# A nanobody against a Microbacterium excisionase family DNA binding protein

Target sequence, possibly one domain of the protein: MTRTAIGEVLPDILFVPEVAERLRRSVDSVRWLINTKQLKAAKLGGRVCVRSSDLEKFIEDAFAEAS

Starting nanobody, numbered sequentially along the chain: QLQLQESGPGLVKPSETLSLTCTVSGGSDSSYITLYGWIRQPPGKGLEWIGKIILGFSPKYNPSLENRVTISVDTSKNQFSLKLSSVTAADTAVYYCARGELNIFTGEARSYRGQGTLVTVSS

A model of the two together, with the target as the first chain:
């Protein structure tokens, strides 16, 4: 387990609601990103999940594309 | 208008810890993803990134500094900070704080940088 910049625990695996919170987007928006393969995801016990490192890289790449 | 202002001592003794705070003022939209960063420019040299944080994730640091550097964020005070331990004359530089904002859905990004503050490491 790692910690965020404000000391909160950062889980290795995030489910869709947690991803939505971090992207500042709705659950439906996150599902769209996954379904269109823009955000790498997997299934764990039938639930869609995202590795926190993959989410961070997705955001980093988006910053790089915008600059 | 969003503004960034560095604050902290301009003179630090060798072996001590350099400590700076960046205060963010002005409103921003909560729909943006926020990146915080610290950059420095030693005299006569180019810009060198020190570290960055995407809010909600762990800090990432320049490998050349990572044993000595800590960056933290205090969202309740709209501040983020830099601590660089065990300084030497090589750490004398102008230090800048920086903030990036990104709307992931539209791809719009904004960047902000402070004026910079000179920190001299000297006995």
């Amino acid at each position: 387990m790692t910690r965020t910049a404000i000391g909160e625990v950062l889980p290795d695996i995030l489910f869709v609601p947690e991803v939505a919170e971090r992207l500042r987007r709705s659950v439906d928006s996150v599902r769209w990103l996954i379904n269109t393969k823009q955000l790498k995801a997997a299934k764990l016990g039938g639930r869609v999940c995202v590795r926190s490192s993959d989410l961070e890289k997705f955001i980093e790449d988006a910053f790089a594309e915008a600059s | 208008q969003l503004q960034l202002q560095e604050s902290g001592p301009g003179l630090v003794k060798p072996s001590e810890t350099l400590s700076l705070t960046c205060t963010v003022s002005g409103g921003s939209d909560s729909s943006y993803i926020t990146l915080y960063g610290w950059i420095r420019q030693p005299p006569g040299k180019g810009l060198e990134w020190i570290g960055k944080i995407i809010l909600g994730f762990s800090p990432k640091y320049n490998p050349s500094l990572e044993n000595r550097v800590t960056i933290s964020v205090d969202t309740s005070k709209n501040q983020f900070s830099l601590k660089l331990s065990s300084v030497t004359a090589a750490d004398t530089a102008v230090y800048y704080c920086a903030r990036g904002e990104l709307n992931i859905f539209t791809g719009e990004a904004r960047s902000y940088r402070g004026q910079g503050t000179l920190v001299t490491v000297s006995s």

All structures and outcomes here are predicted rather than measured, and real binding may differ.

## The CDR1 and CDR2 surface

The first trial makes I33→L + I54→F in the starting nanobody, and the variant is expected to be a weaker binder. Both isoleucines, in CDR1 and CDR2 respectively, rest against target I59, and binder I33 also meets target L23. The replacements remain hydrophobic, so shape may be the difficulty, but the variant cannot be placed reliably on the target. The start remains the working design.

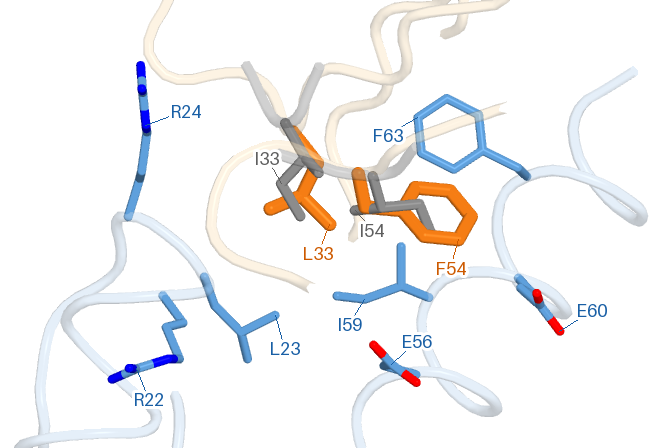
I33→L + I54→F near target L23 and I59, with old side chains gray, new ones orange and target residues blue. Only one of the repeated predictions is pictured each time, with dashes for its possible hydrogen bonds; the text goes by what most predictions agree on, which may be fewer bonds.

With L35→W + F57→L, a much weaker binder is expected. Binder L35 in CDR1 touches target F63, while F57 in CDR2 lies among target R22, L55, E56 and I59 and forms a backbone hydrogen bond with target A5. Tryptophan could crowd one site while leucine underfills the other, although the new contacts are too uncertain to tell.

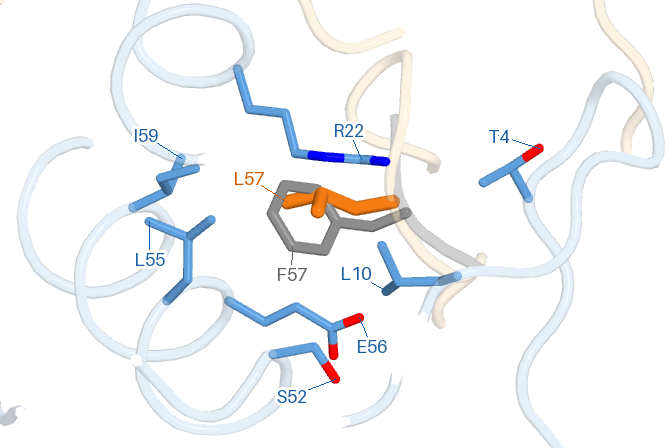
F57→L among target R22, L55, E56 and I59.

At the same positions, L35→I + F57→N is expected to give a weaker binder. Isoleucine moves the branch point of the side chain facing target F63, and asparagine puts a small polar amide where a ring met target L55 and I59. Lost nonpolar contact is a plausible cost, but no dependable complex is available to confirm it.

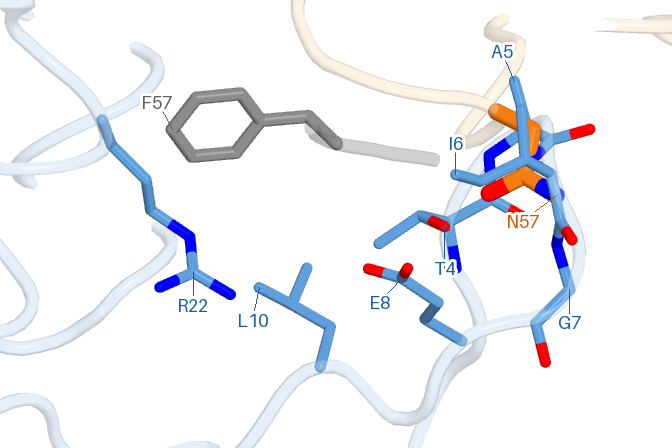
F57→N, with the variant laid onto the earlier design's pose, near target A5, L10 and R22.

The CDR2 variant G56→A + P59→E is expected to be a far weaker binder. The original glycine only grazes target T4, L10 and R22, as the proline does target R3 and A5. Glycine permits unusual backbone angles and proline restricts them, so these residues may matter chiefly by shaping the loop around binder F57. How the variant would sit is unresolved.

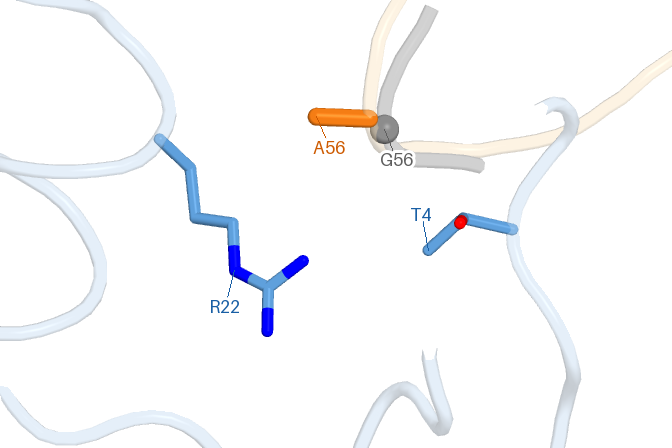
G56→A beside target T4 and R22.

Next comes G56→Q + N103→Q, for which the expectation is a weaker binder. One substitution adds a side chain near target T4 and R22, and the other lengthens the CDR3 amide that hydrogen bonds to target R25. Either could disturb the fit, and without a reliable placement neither can be singled out.

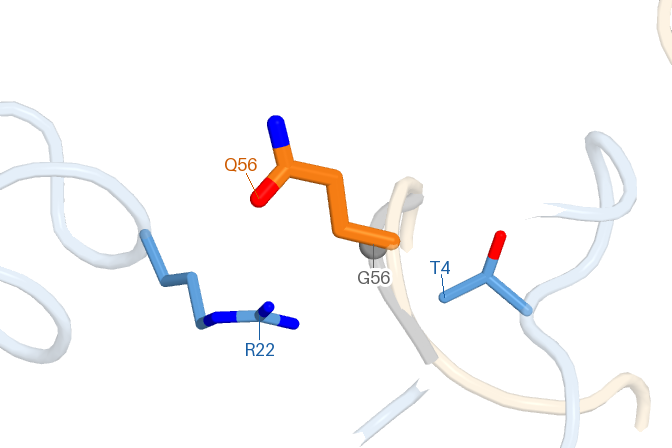
G56→Q beside target T4 and R22.

I53→L + F57→V is expected to make the nanobody a much weaker binder. Both original CDR2 residues engage target A5, I53 through nonpolar contact and F57 through its backbone. Valine is probably too short to reach the target's helical residues as the ring does, though the new arrangement is uncertain. The working design is still the starting sequence.

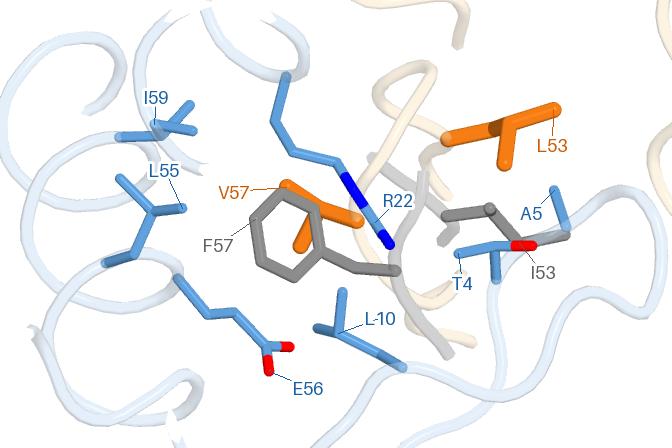
I53→L + F57→V near target A5, R22, L55 and I59.

## CDR3 beside target R25

The trial of I104→L + F105→Q yields what is expected to be a stronger binder. Leucine keeps the isoleucine's contacts with target L23 and F58 and also reaches R25, while glutamine only brushes the arginine on which the phenylalanine rested. Elsewhere, binder K60 gains contact with target E56, and binder A109 with target A66.

Leucine may take over the contact with the arginine and leave its neighbor free to be polar, but the separate effects are unknown. Both substitutions enter the working design.

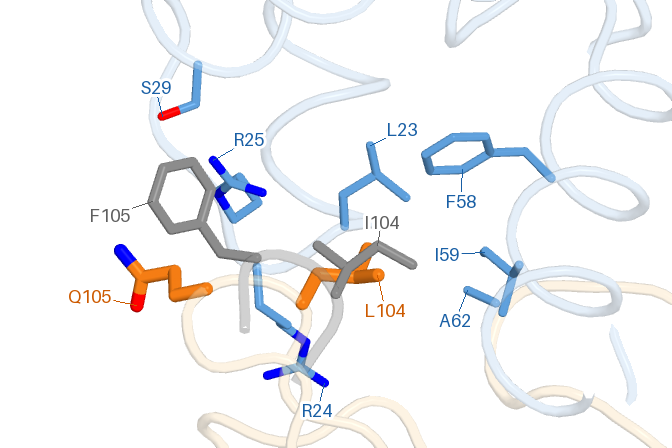
I104→L + F105→Q near target L23, R25 and F58.

## The target's N-terminal loop and helical face

S58→W + G100→L is expected to bind about as well as the working design. In CDR2, tryptophan trades serine's hydrogen bond to the backbone of target R3 for contact with target T2 and L10. In CDR3, leucine settles against target F63, which glycine scarcely reached.

Binder I33 also gains target F63, and binder F57 gains target L10 but loses its backbone bond to A5. Added nonpolar contact and lost hydrogen bonds may roughly cancel, and the pair is not kept.

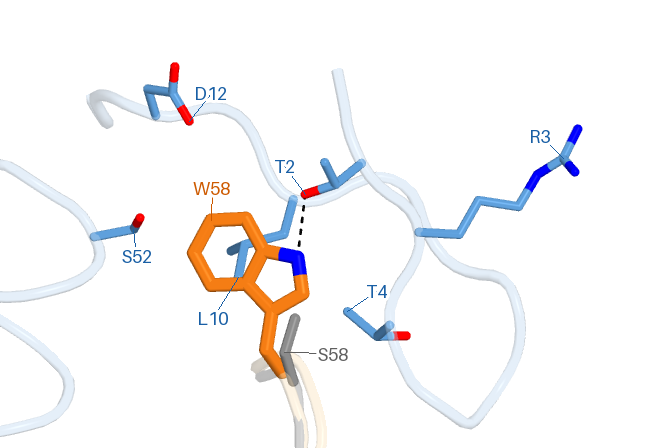
S58→W near target T2, R3 and L10.

A weaker binder is expected from L35→I + F57→L. Binder I35 retains target F63 and adds I59, but binder L57 gives up target L55, I59 and the A5 backbone bond, touching target L14, R22 and E56. The binder also loses the S58 hydrogen bond and the salt bridge from its K60 to target E60. New contacts made by binder I33 and I54 apparently do not compensate.

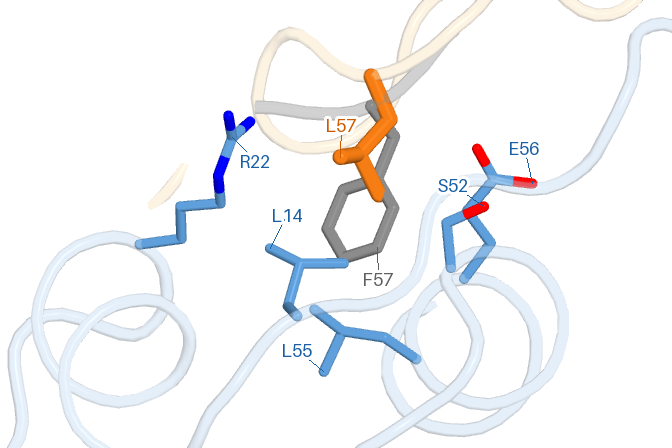
F57→L, with the old binder laid onto the new pose, near target L14, R22 and E56.

The variant carrying I33→Q + I54→F is expected to be a weaker binder. Glutamine stays against target I59 but leaves L23, while phenylalanine spreads from target I59 onto E56, E60 and F63. Binder F57 loses target R22, binder L104 loses target R25, and the binder's K60 salt bridge breaks. The larger ring may displace its neighbors, or the polar amide may suit this hydrophobic patch poorly.

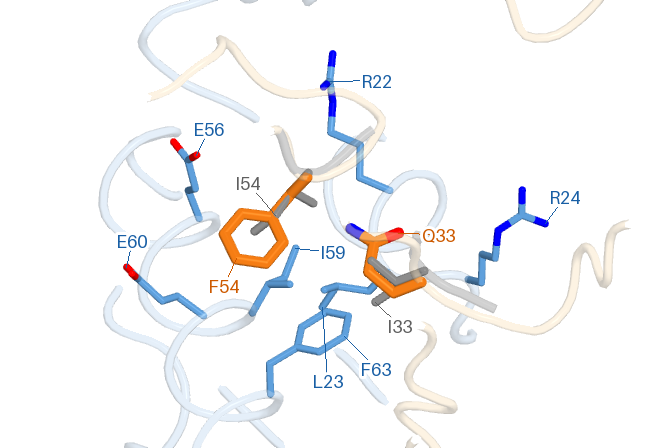
I33→Q + I54→F near target L23, E56, I59, E60 and F63.

## Around target E56, I59 and E60

I54→K + K60→R, both in CDR2, is expected to produce a weaker binder. The new lysine keeps contact with target I59 and forms salt bridges with target E56 and E60, while arginine moves the bridge at binder position 60 from target E60 to E56. The added charge pairs do not explain the outcome. One possibility is that stripping water from a lysine beside target I59 costs more than they return.

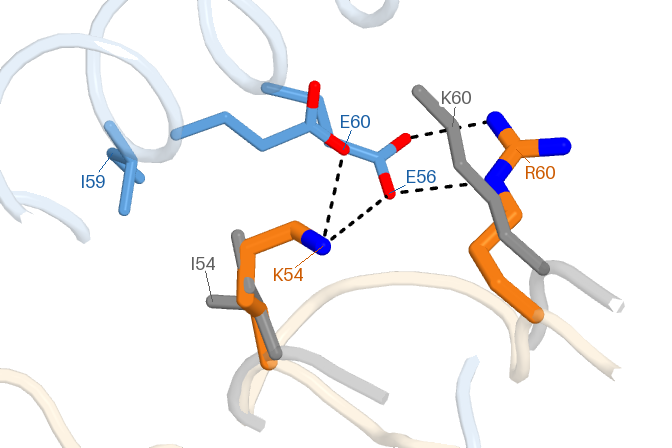
I54→K + K60→R beside target E56, I59 and E60.

When the pairing is K60→R + G107→K, the nanobody is expected to be a stronger binder. Arginine again bridges to target E56 in place of E60, and the CDR3 lysine, like the glycine before it, only skims target A66. The contacts do not show which substitution helps, though the result casts suspicion on I54→K in the previous trial. The working design takes on both R60 and K107.

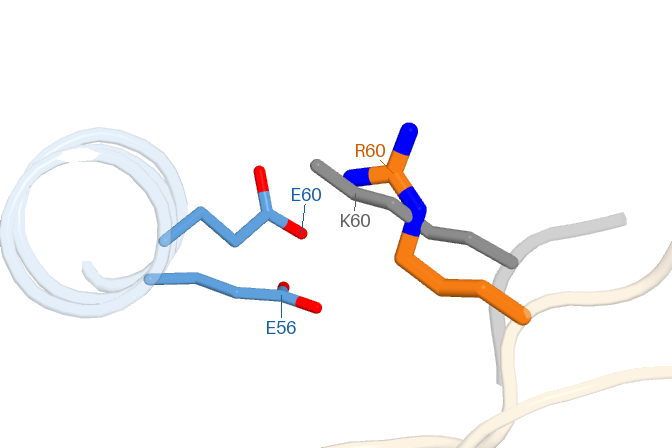
K60→R beside target E56 and E60.

On its own, I54→L leaves the expected binding strength essentially unchanged. Leucine maintains the contact with target I59 and extends to E56 and F63. The position seems to tolerate either aliphatic side chain, with no evident reward for touching more residues. Isoleucine stays.

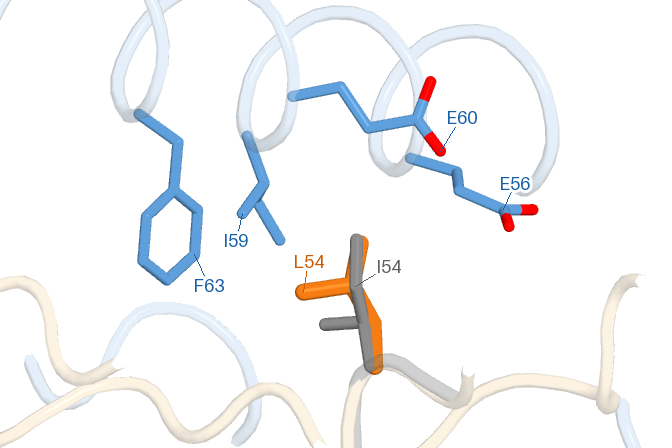
I54→L near target E56, I59 and F63.

The single substitution F57→L is expected to give a weaker binder. Leucine holds target R22 and E56 and picks up L10, but loses target L55, I59 and the backbone bond to A5. Binder S58 and P59 also let go of target R3 and A5, respectively.

This trial isolates the phenylalanine, which is retained. Its ring appears both to reach the helical face and to position CDR2 along the target's N-terminal loop, a reading consistent with every earlier replacement here.

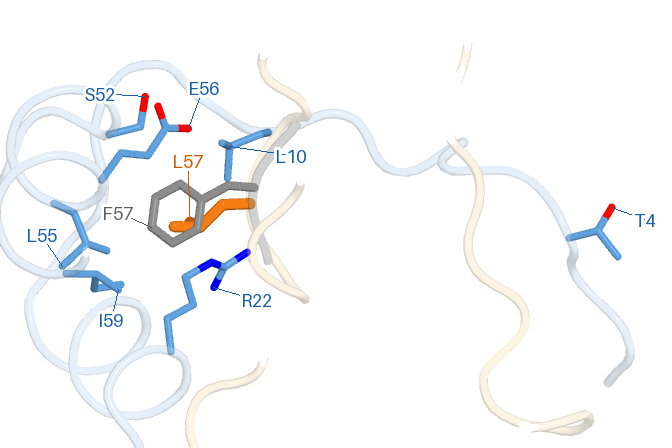
F57→L among target L10, R22, L55, E56 and I59.

## The target's C-terminal end and the R24–R25 loop

With A109→L in CDR3, a stronger binder is expected. Alanine reaches only target A66, whereas leucine spans target F63, A66 and S67, and binder I33 now meets F63 too. Because the substitution is made alone, the gain belongs to it, probably through fuller coverage of the nonpolar end of the target's helix. It joins the working design.

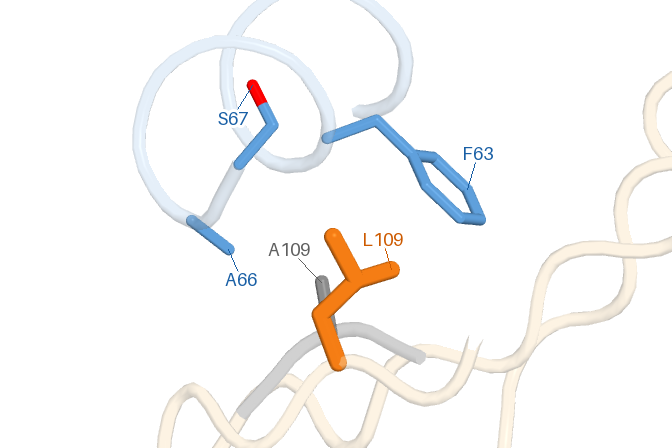
A109→L beside target F63, A66 and S67.

S30→W + L104→Y is expected to be a much weaker binder. In CDR1, tryptophan preserves the backbone hydrogen bond to target R24 and adds no contact. In CDR3, tyrosine keeps target R25 and F58 but exchanges target L23 for target L33 and A62. A bulky ring with a hydroxyl may fit the leucine's site poorly, although a cost from the tryptophan cannot be excluded. Neither is kept.

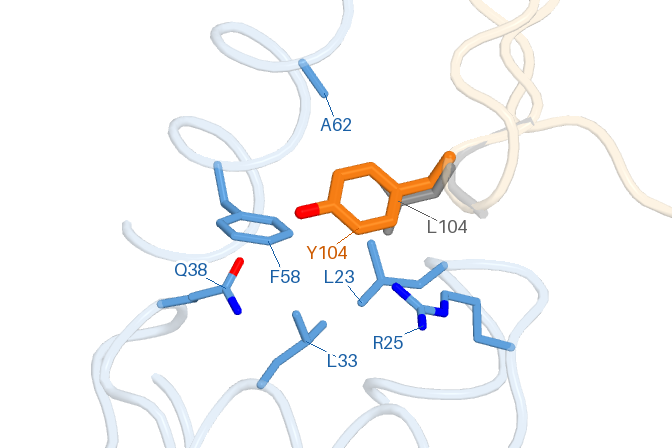
L104→Y among target L23, R25, L33, F58 and A62.

## The whole interface

The best design carries K60→R + I104→L + F105→Q + G107→K + A109→L and is expected to be a much stronger binder than the start, with a confidently predicted interface.

Its sequence is: QLQLQESGPGLVKPSETLSLTCTVSGGSDSSYITLYGWIRQPPGKGLEWIGKIILGFSPRYNPSLENRVTISVDTSKNQFSLKLSSVTAADTAVYYCARGELNLQTKELRSYRGQGTLVTVSS

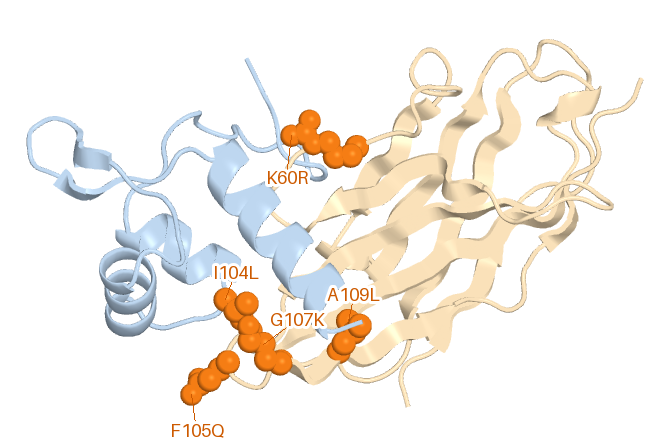
The whole final complex, with the target pale blue, the binder pale orange and side chains that differ from the start as orange spheres.

The predictions favor a binder that covers target L23, F58, I59 and F63 with medium-sized aliphatic side chains, supplied here by I33, L35, I54, L102 and L104. Leucine at binder position 109 extends that cover to the target's C-terminus, and position 54 accepts leucine as well as isoleucine. Binder position 57 favors phenylalanine, with the nearby G56 and P59 best left in place.

Polar contacts surround this surface in the predicted complex. Binder K52 and R60 pair with target E60 and E56, respectively, while binder F57, S58 and framework V73 hydrogen bond to the backbone of the target's N-terminal loop. The backbones of binder S30 and G56 engage target R24 and R22.

The clearest thing to avoid is a smaller side chain at binder position 57. On the less direct evidence of paired substitutions, the predictions also disfavor aromatic bulk at binder positions 35, 54 and 104, a polar residue at 33 and a charge at 54. They favor added contact most when it leaves the existing hydrogen bonds and hydrophobic fit intact.